The starting design was a 67-residue, three-helix minibinder lying against a dATP/dGTP diphosphohydrolase MazZ domain-containing protein from Gammaproteobacteria. Every statement about binding here rests on a predicted score, and the structures too were computed rather than measured.

Target sequence: MMREDTYPGLEADDFGGMTPIGNTIRDAWAFGLLPEGETCGGWTLRALQRVHEQVVAVWEDCEYDTARLPAEWRAAHERIHMAAIARALELGWKPEERELPPVPKPGGRD

Starting sequence: QSKKEKIKKLKKKIKRALKYVERLLKIMDSKELKQQKEALEYMLENAETPGYTEKEVILVALGIPPQ

In silico complex, binder last:
């Protein structure tokens, strides 16, 4: 049986979650898909993929237009992301300098 | 499923992830998000044979570095 990769949680993620997974979790808070403060520690990548799909579905339903979001969700979205950015900057996050590893080459399986 | 149908579904996953990254870039303009966008664009352009596995697309969409 293959072991599943797990996420260490927002608190263990870079700068409190200034990562694509962290962005997804925060949107899930804003849209009521997860309780605010849920850090997803120990969650499988499959579980996080399902959250990502739910978040994307919310954006698709509003045609990626924040003015079409319910006002409560729009306000929560702004508050949650601005607080995360402010906290990350206090921790020394430098958005211009961080880079992800390169994309995998096609056909690299074997 | 046919090979063509699998590629079409995979391309759809990549396009959906791209659209979300573009949304996030309007909130925060970071090198991480720009690089994720570029990675997804590259994967979409190269999604035909030999292409990518579903796991590879999921990992890039979640921003998890390949090992």
């Amino acid at each position: 049986m293959m072991r599943e990769d797990t996420y260490p949680g927002l608190e263990a993620d870079d700068f409190g979650g200034m990562t694509p997974i962290g962005n997804t979790i925060r949107d899930a808070w804003a849209f009521g898909l997860l309780p605010e403060g849920e850090t997803c520690g120990g969650w499988t990548l499959r579980a996080l993929q399902r959250v990502h799909e739910q978040v994307v579905a919310v954006w698709e339903d509003c045609e990626y237009d924040t003015a079409r979001l319910p006002a409560e969700w729009r306000a929560a979205h702004e508050r949650i992301h601005m607080a995360a950015i402010a906290r990350a900057l206090e921790l020394g996050w430098k958005p211009e300098e961080r880079e992800l590893p390169p994309v995998p080459k096609p056909g690299g399986r074997d | 499923q046919s090979k063509k149908e699998k590629i079409k579904k995979l391309k759809k996953k990549i396009k959906r992830a791209l659209k979300y990254v573009e949304r996030l870039l309007k909130i925060m303009d970071s090198k991480e998000l720009k690089q994720q966008k570029e990675a997804l664009e590259y994967m979409l352009e190269n999604a035909e044979t030999p292409g990518y596995t579903e796991k590879e697309v999921i990992l890039v969409a979640l921003g998890i570095p390949p090992q």

On binder helix 1, Y20 lay against target H52, V55, V56 and W59 and hydrogen-bonded to target D27, while R23 rested on target W59 and Y64. Helix 2 and the loop after it followed the target's proline-rich tail. On helix 3, L62 touched target I21 and H52, making a backbone hydrogen bond with the former. Below, residues belong to the binder unless marked as the target's.

The first design, R23L/L24Q/I27L in helix 1, came out ahead of the start in the prediction and became the current lead. L23 kept the contacts with target W59 and Y64 without putting a charge beside their rings. Q24 turned a packing contact with target N23 into a hydrogen bond, and position 27 moved from target H77 and H81 to target T66. Any of the three could have contributed.

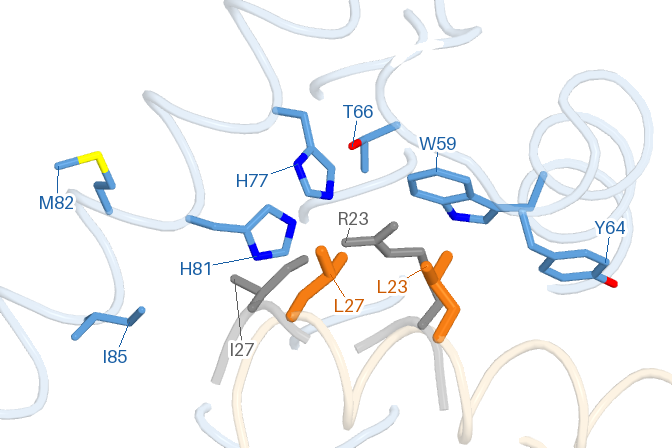
R23L and I27L near target W59, Y64, T66, H77 and H81, with old side chains gray, new ones orange and target residues blue. Dashes in these pictures mark polar contacts in a single prediction; the text counts only contacts that most of the models share.

Q24S/L62W/P66L fell far behind the current lead in the prediction. S24 still hydrogen-bonded to target N23, and loop residue 66 still touched target P104. W62 reached target L45 and Q49 but gave up the backbone bond to target I21. The large indole may have fitted poorly, though its effect was not isolated.

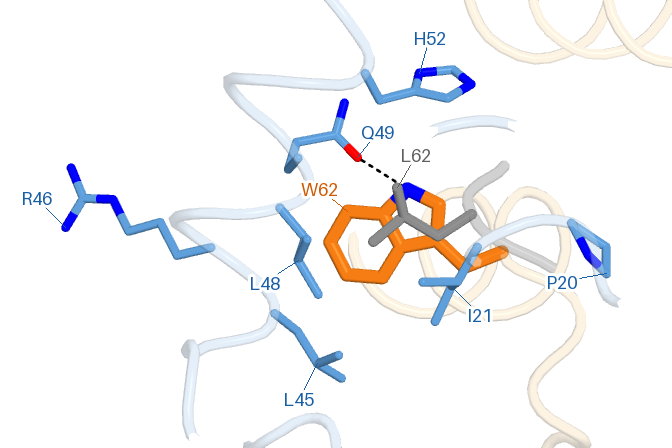
L62W among target I21, L45, L48, Q49 and H52.

I58R, in helix 3, left the score about where it was and was not kept. Arginine retained the contact with target Q49 and added one with target R46, where like charges may have offset the extra packing.

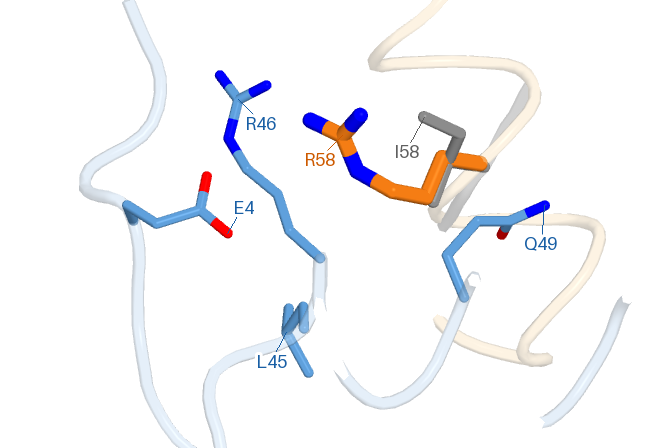
I58R beside target L45, R46 and Q49.

With R16Y in helix 1, the design came out roughly level, and the current lead stood. Tyrosine stayed on target V56 and replaced the salt bridge to target E60 with packing. The binder shifted and K19 took over that bridge, perhaps making up the loss.

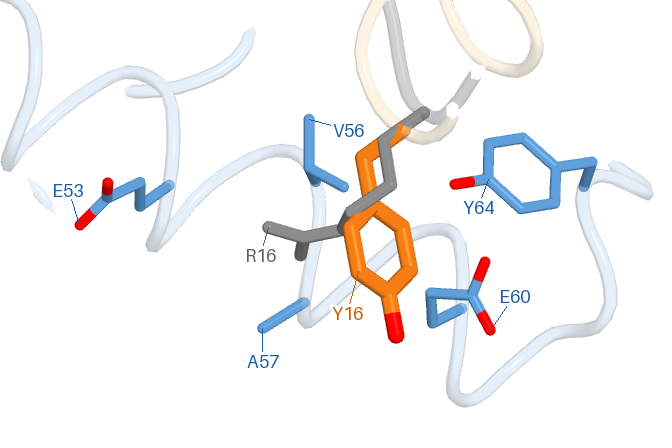
R16Y near target E53, V56 and E60.

Y52K, in the loop before helix 3, was inferior by the score. Tyrosine had rested on target P106, whereas lysine found no lasting partner, and the binder moved. Aromatic rings stack well on proline, so losing that surface was a plausible cost.

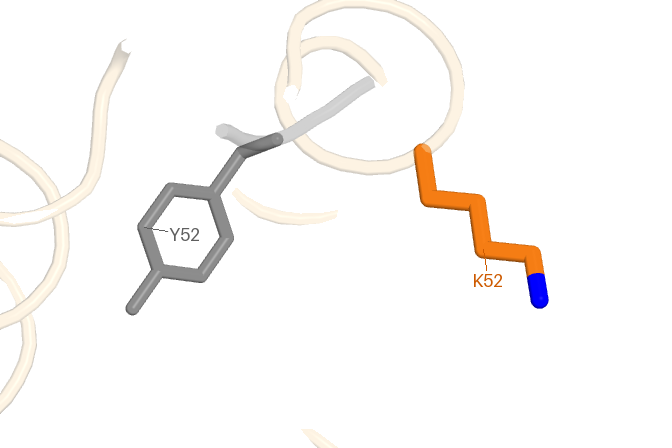
Y52K, with the old binder overlaid on the new pose and no target residue near enough to draw.

Y20F/E32W/Y52L came out behind in the prediction. F20 kept its nonpolar neighbors but lacked the hydroxyl that had bonded to target D27. In helix 2, W32 settled against target T19, P20 and L100, where glutamate had made only glancing contacts, and L52 still met target P106. The missing hydrogen bond and the missing ring at 52 were both candidates, but neither could be separated from the added tryptophan.

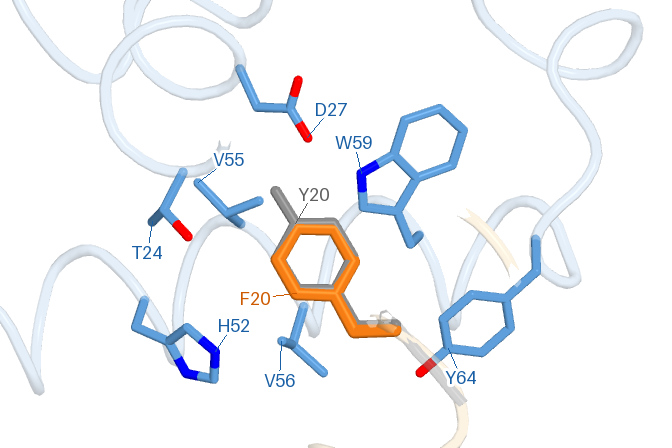
Y20F amid target D27, H52, V55, V56 and W59.

L23F proved superior by the score and was carried forward as the current lead. Phenylalanine met the same target residues as leucine, W59 and Y64, and its broad, flat ring probably suited those aromatic partners better. Y20 also gained contact with target Y64, and E32 a hydrogen bond to target W93. Q24 lost its bond to target N23, which suggests that this bond was dispensable.

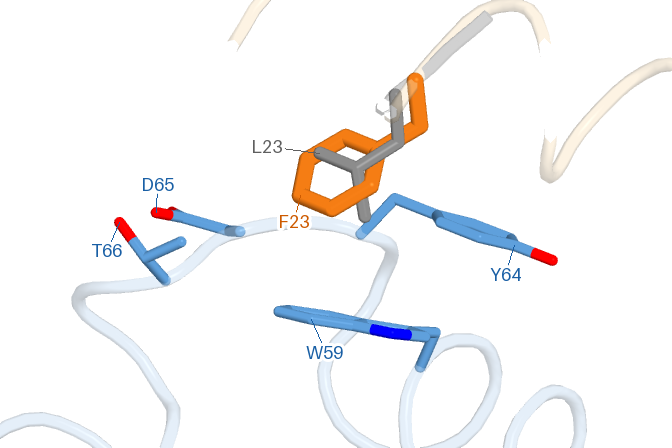
L23F next to target W59, Y64, D65 and T66.

S2T/K13M/Q67N made no clear difference to the prediction and was set aside. Positions 2 and 67, at the chain ends, had no stable hold on the target before or after. In helix 1, K13 had only grazed target Q49 and E53, and methionine grazed just the former, so little was at stake.

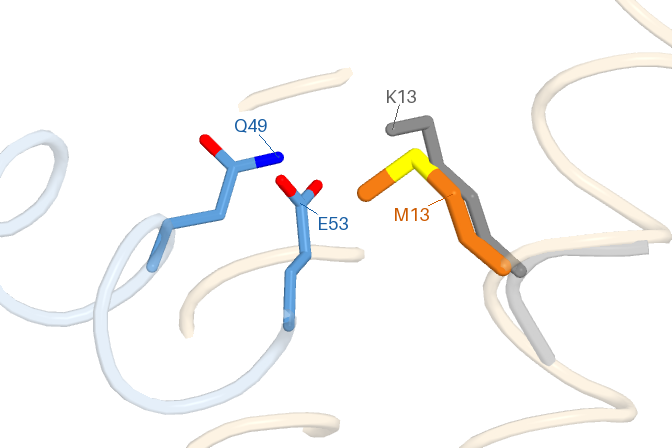
K13M with target Q49 and E53.

K34E, in helix 2, scored about even with the current lead and was not adopted. Lysine had no regular partner, and glutamate only brushed target R98. The charges were complementary, but no salt bridge formed.

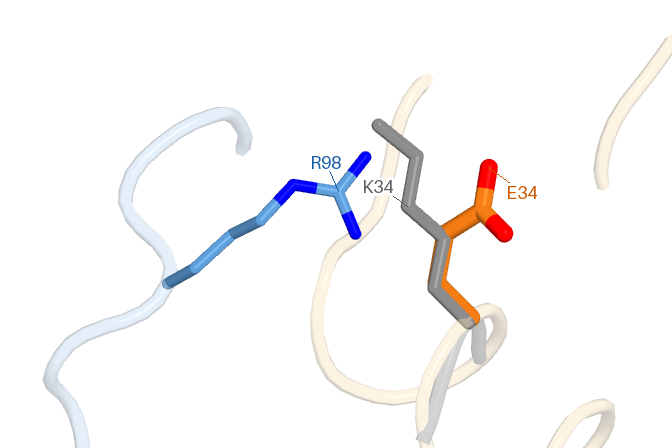
K34E and target R98.

S2T alone also left the prediction essentially unchanged, and the current lead remained. Neither serine nor threonine engaged the target from this terminal loop.

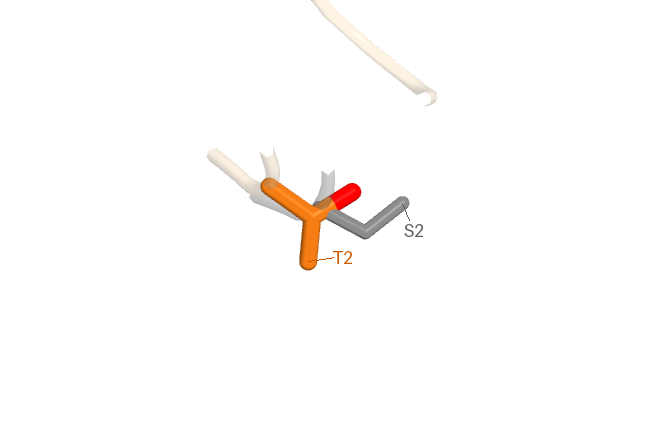
S2T, with no target residue within drawing distance.

P50G/L59K/P66L finished about level by the score and was not retained. Loop residue 50 traded packing on target R109 for light contact with target P106 and G107, while L66 reached target P104. In helix 3, K59 lay on target L45 as leucine had, presumably through the hydrocarbon part of its side chain.

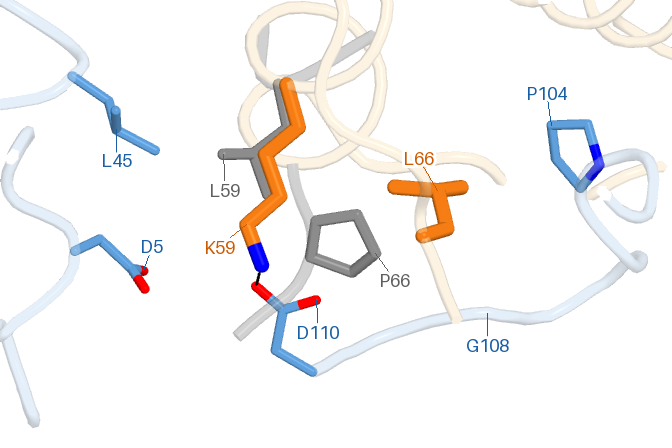
L59K and P66L near target D5, L45 and P104.

F23R/L33I/L62W was far inferior by the score. Arginine returned a charge to the patch formed by target W59 and Y64, and residue 33 in helix 2 left target P20 to skim target N23. W62 again lacked the backbone bond to target I21, and the whole binder shifted. With several sites disturbed, the loss could not be assigned to one substitution.

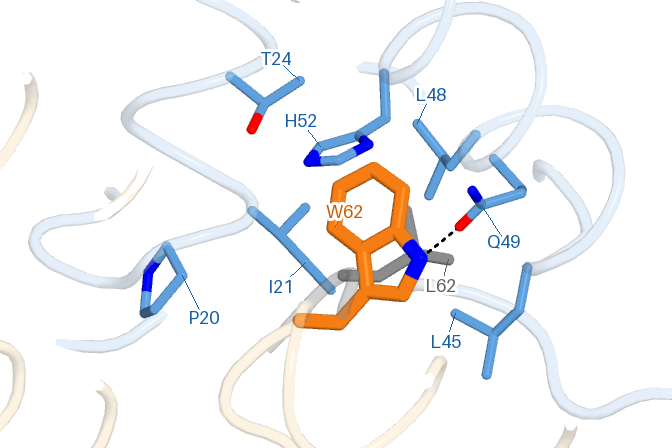
L62W surrounded by target I21, T24, L48, Q49 and H52.

The prediction placed Q36Y/Y52L/L62M behind the current lead. Y36, in helix 2, stayed on target P20, but L52 lost hold of target P106. M62 preserved the backbone bond to target I21, although its side chain left that residue and reached target L45. The result agreed with the earlier losses on replacing Y52, without ruling out a cost from the other substitutions.

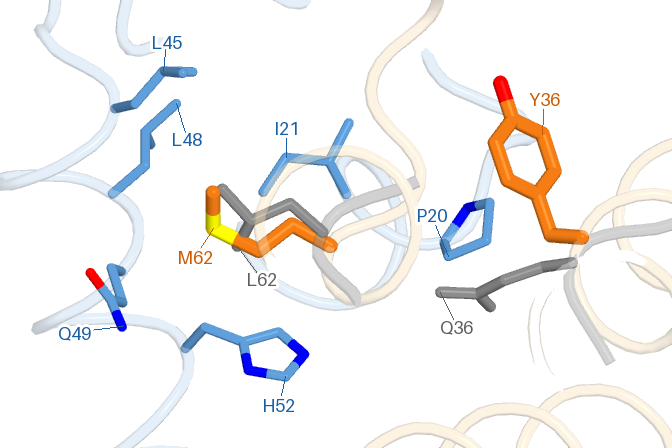
L62M and Q36Y with target P20, I21, L45, L48, Q49 and H52.

P66L by itself roughly tied with the current lead by the score and was dropped. Neither proline nor leucine held a consistent target contact here, so this loop position seemed to matter little.

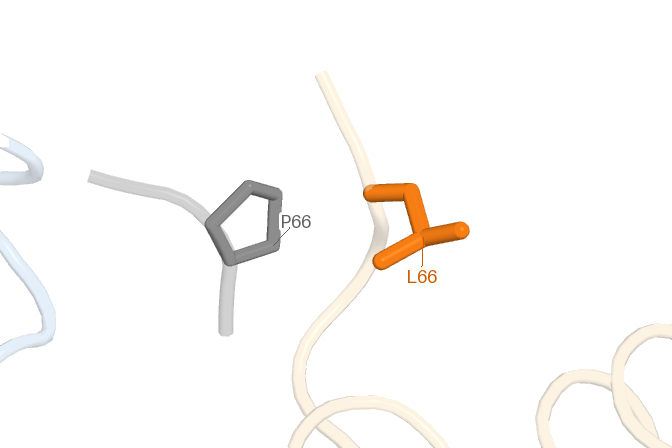
P66L, with the old binder superposed on the new pose and no target residue close enough to show.

L62K came out far behind in the prediction. Leucine had nestled among target I21, L48, Q49 and H52. Lysine made a hydrogen bond to the backbone of target L45, but lost target H52 and both the packing and the backbone bond with target I21. Elsewhere, the salt bridge from K55 to target D5 disappeared. A charged tip was probably ill suited to this largely nonpolar pocket.

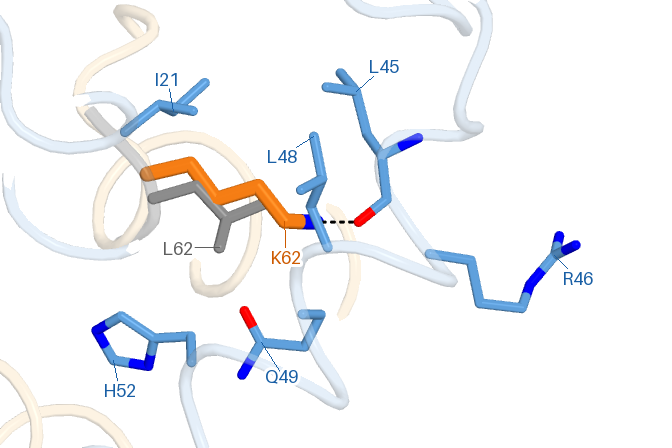
L62K among target I21, L45, R46, L48, Q49 and H52.

By the score, S30K, in the loop between helices 1 and 2, was inferior. Serine had only skimmed target W93 and P95. Lysine made fuller contact, with target M18 and W93, but brought its charge near target R26, and repulsion may have outweighed the added packing.

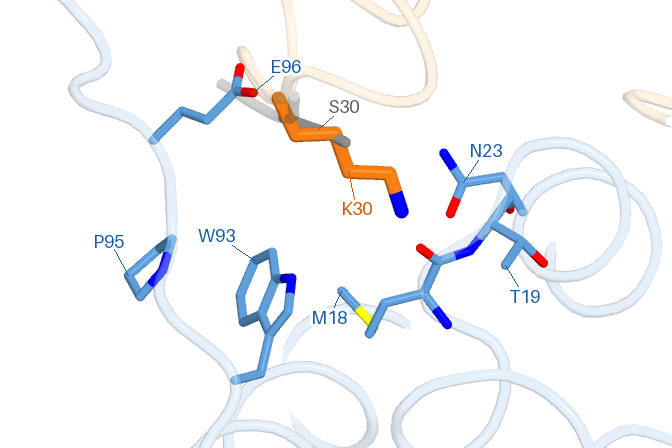
S30K near target M18, W93 and P95.

F23R alone put the design far behind in the prediction. Arginine still touched target W59 and Y64, while L27 slipped from target T66 to target H81. This isolated position 23 and suggested that the chemistry presented to the two rings mattered more than simply reaching them.

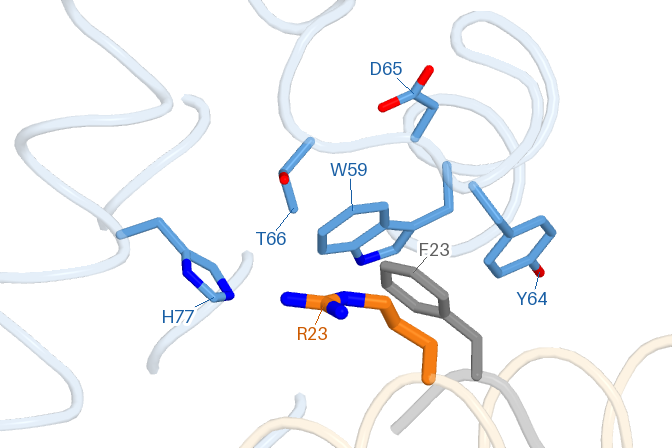
F23R beside target W59, Y64 and T66.

The best design overall was therefore the one produced by L23F, carrying R23F/L24Q/I27L relative to the start. It came out far ahead of the starting design, and its interface was predicted with confidence.

Final sequence: QSKKEKIKKLKKKIKRALKYVEFQLKLMDSKELKQQKEALEYMLENAETPGYTEKEVILVALGIPPQ

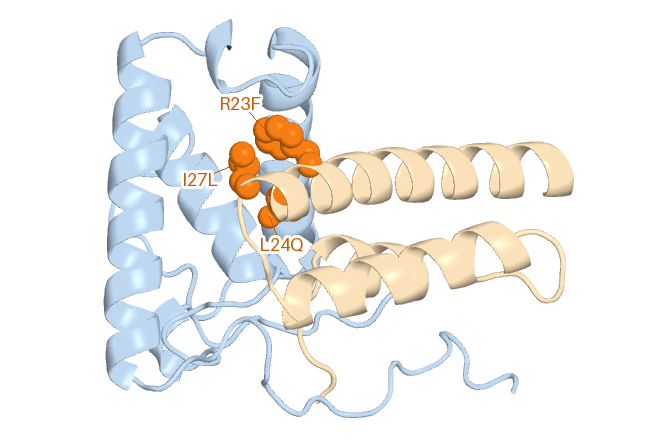
The final complex, with the target pale blue, the binder pale orange and the R23F/L24Q/I27L side chains as orange spheres.

The predictions favor a binder with a nonpolar, preferably aromatic, side chain at 23 against target W59 and Y64: phenylalanine was ahead of leucine and far ahead of arginine. They favor leucine at 62, filling the pocket of target I21, L48, Q49 and H52 with its backbone bond to target I21 intact, and tyrosine at 52 on target P106. Y20, which combines broad packing with a hydrogen bond to target D27, also seems worth keeping, though it was never changed alone.

They disfavor arginine at 23 and lysine at 30, 52 or 62. Tryptophan at 62 is suspect as well, but appeared only alongside other substitutions. The changes tried at the chain ends and at 13, 16, 34, 50, 58 and 59 made little difference to predicted binding.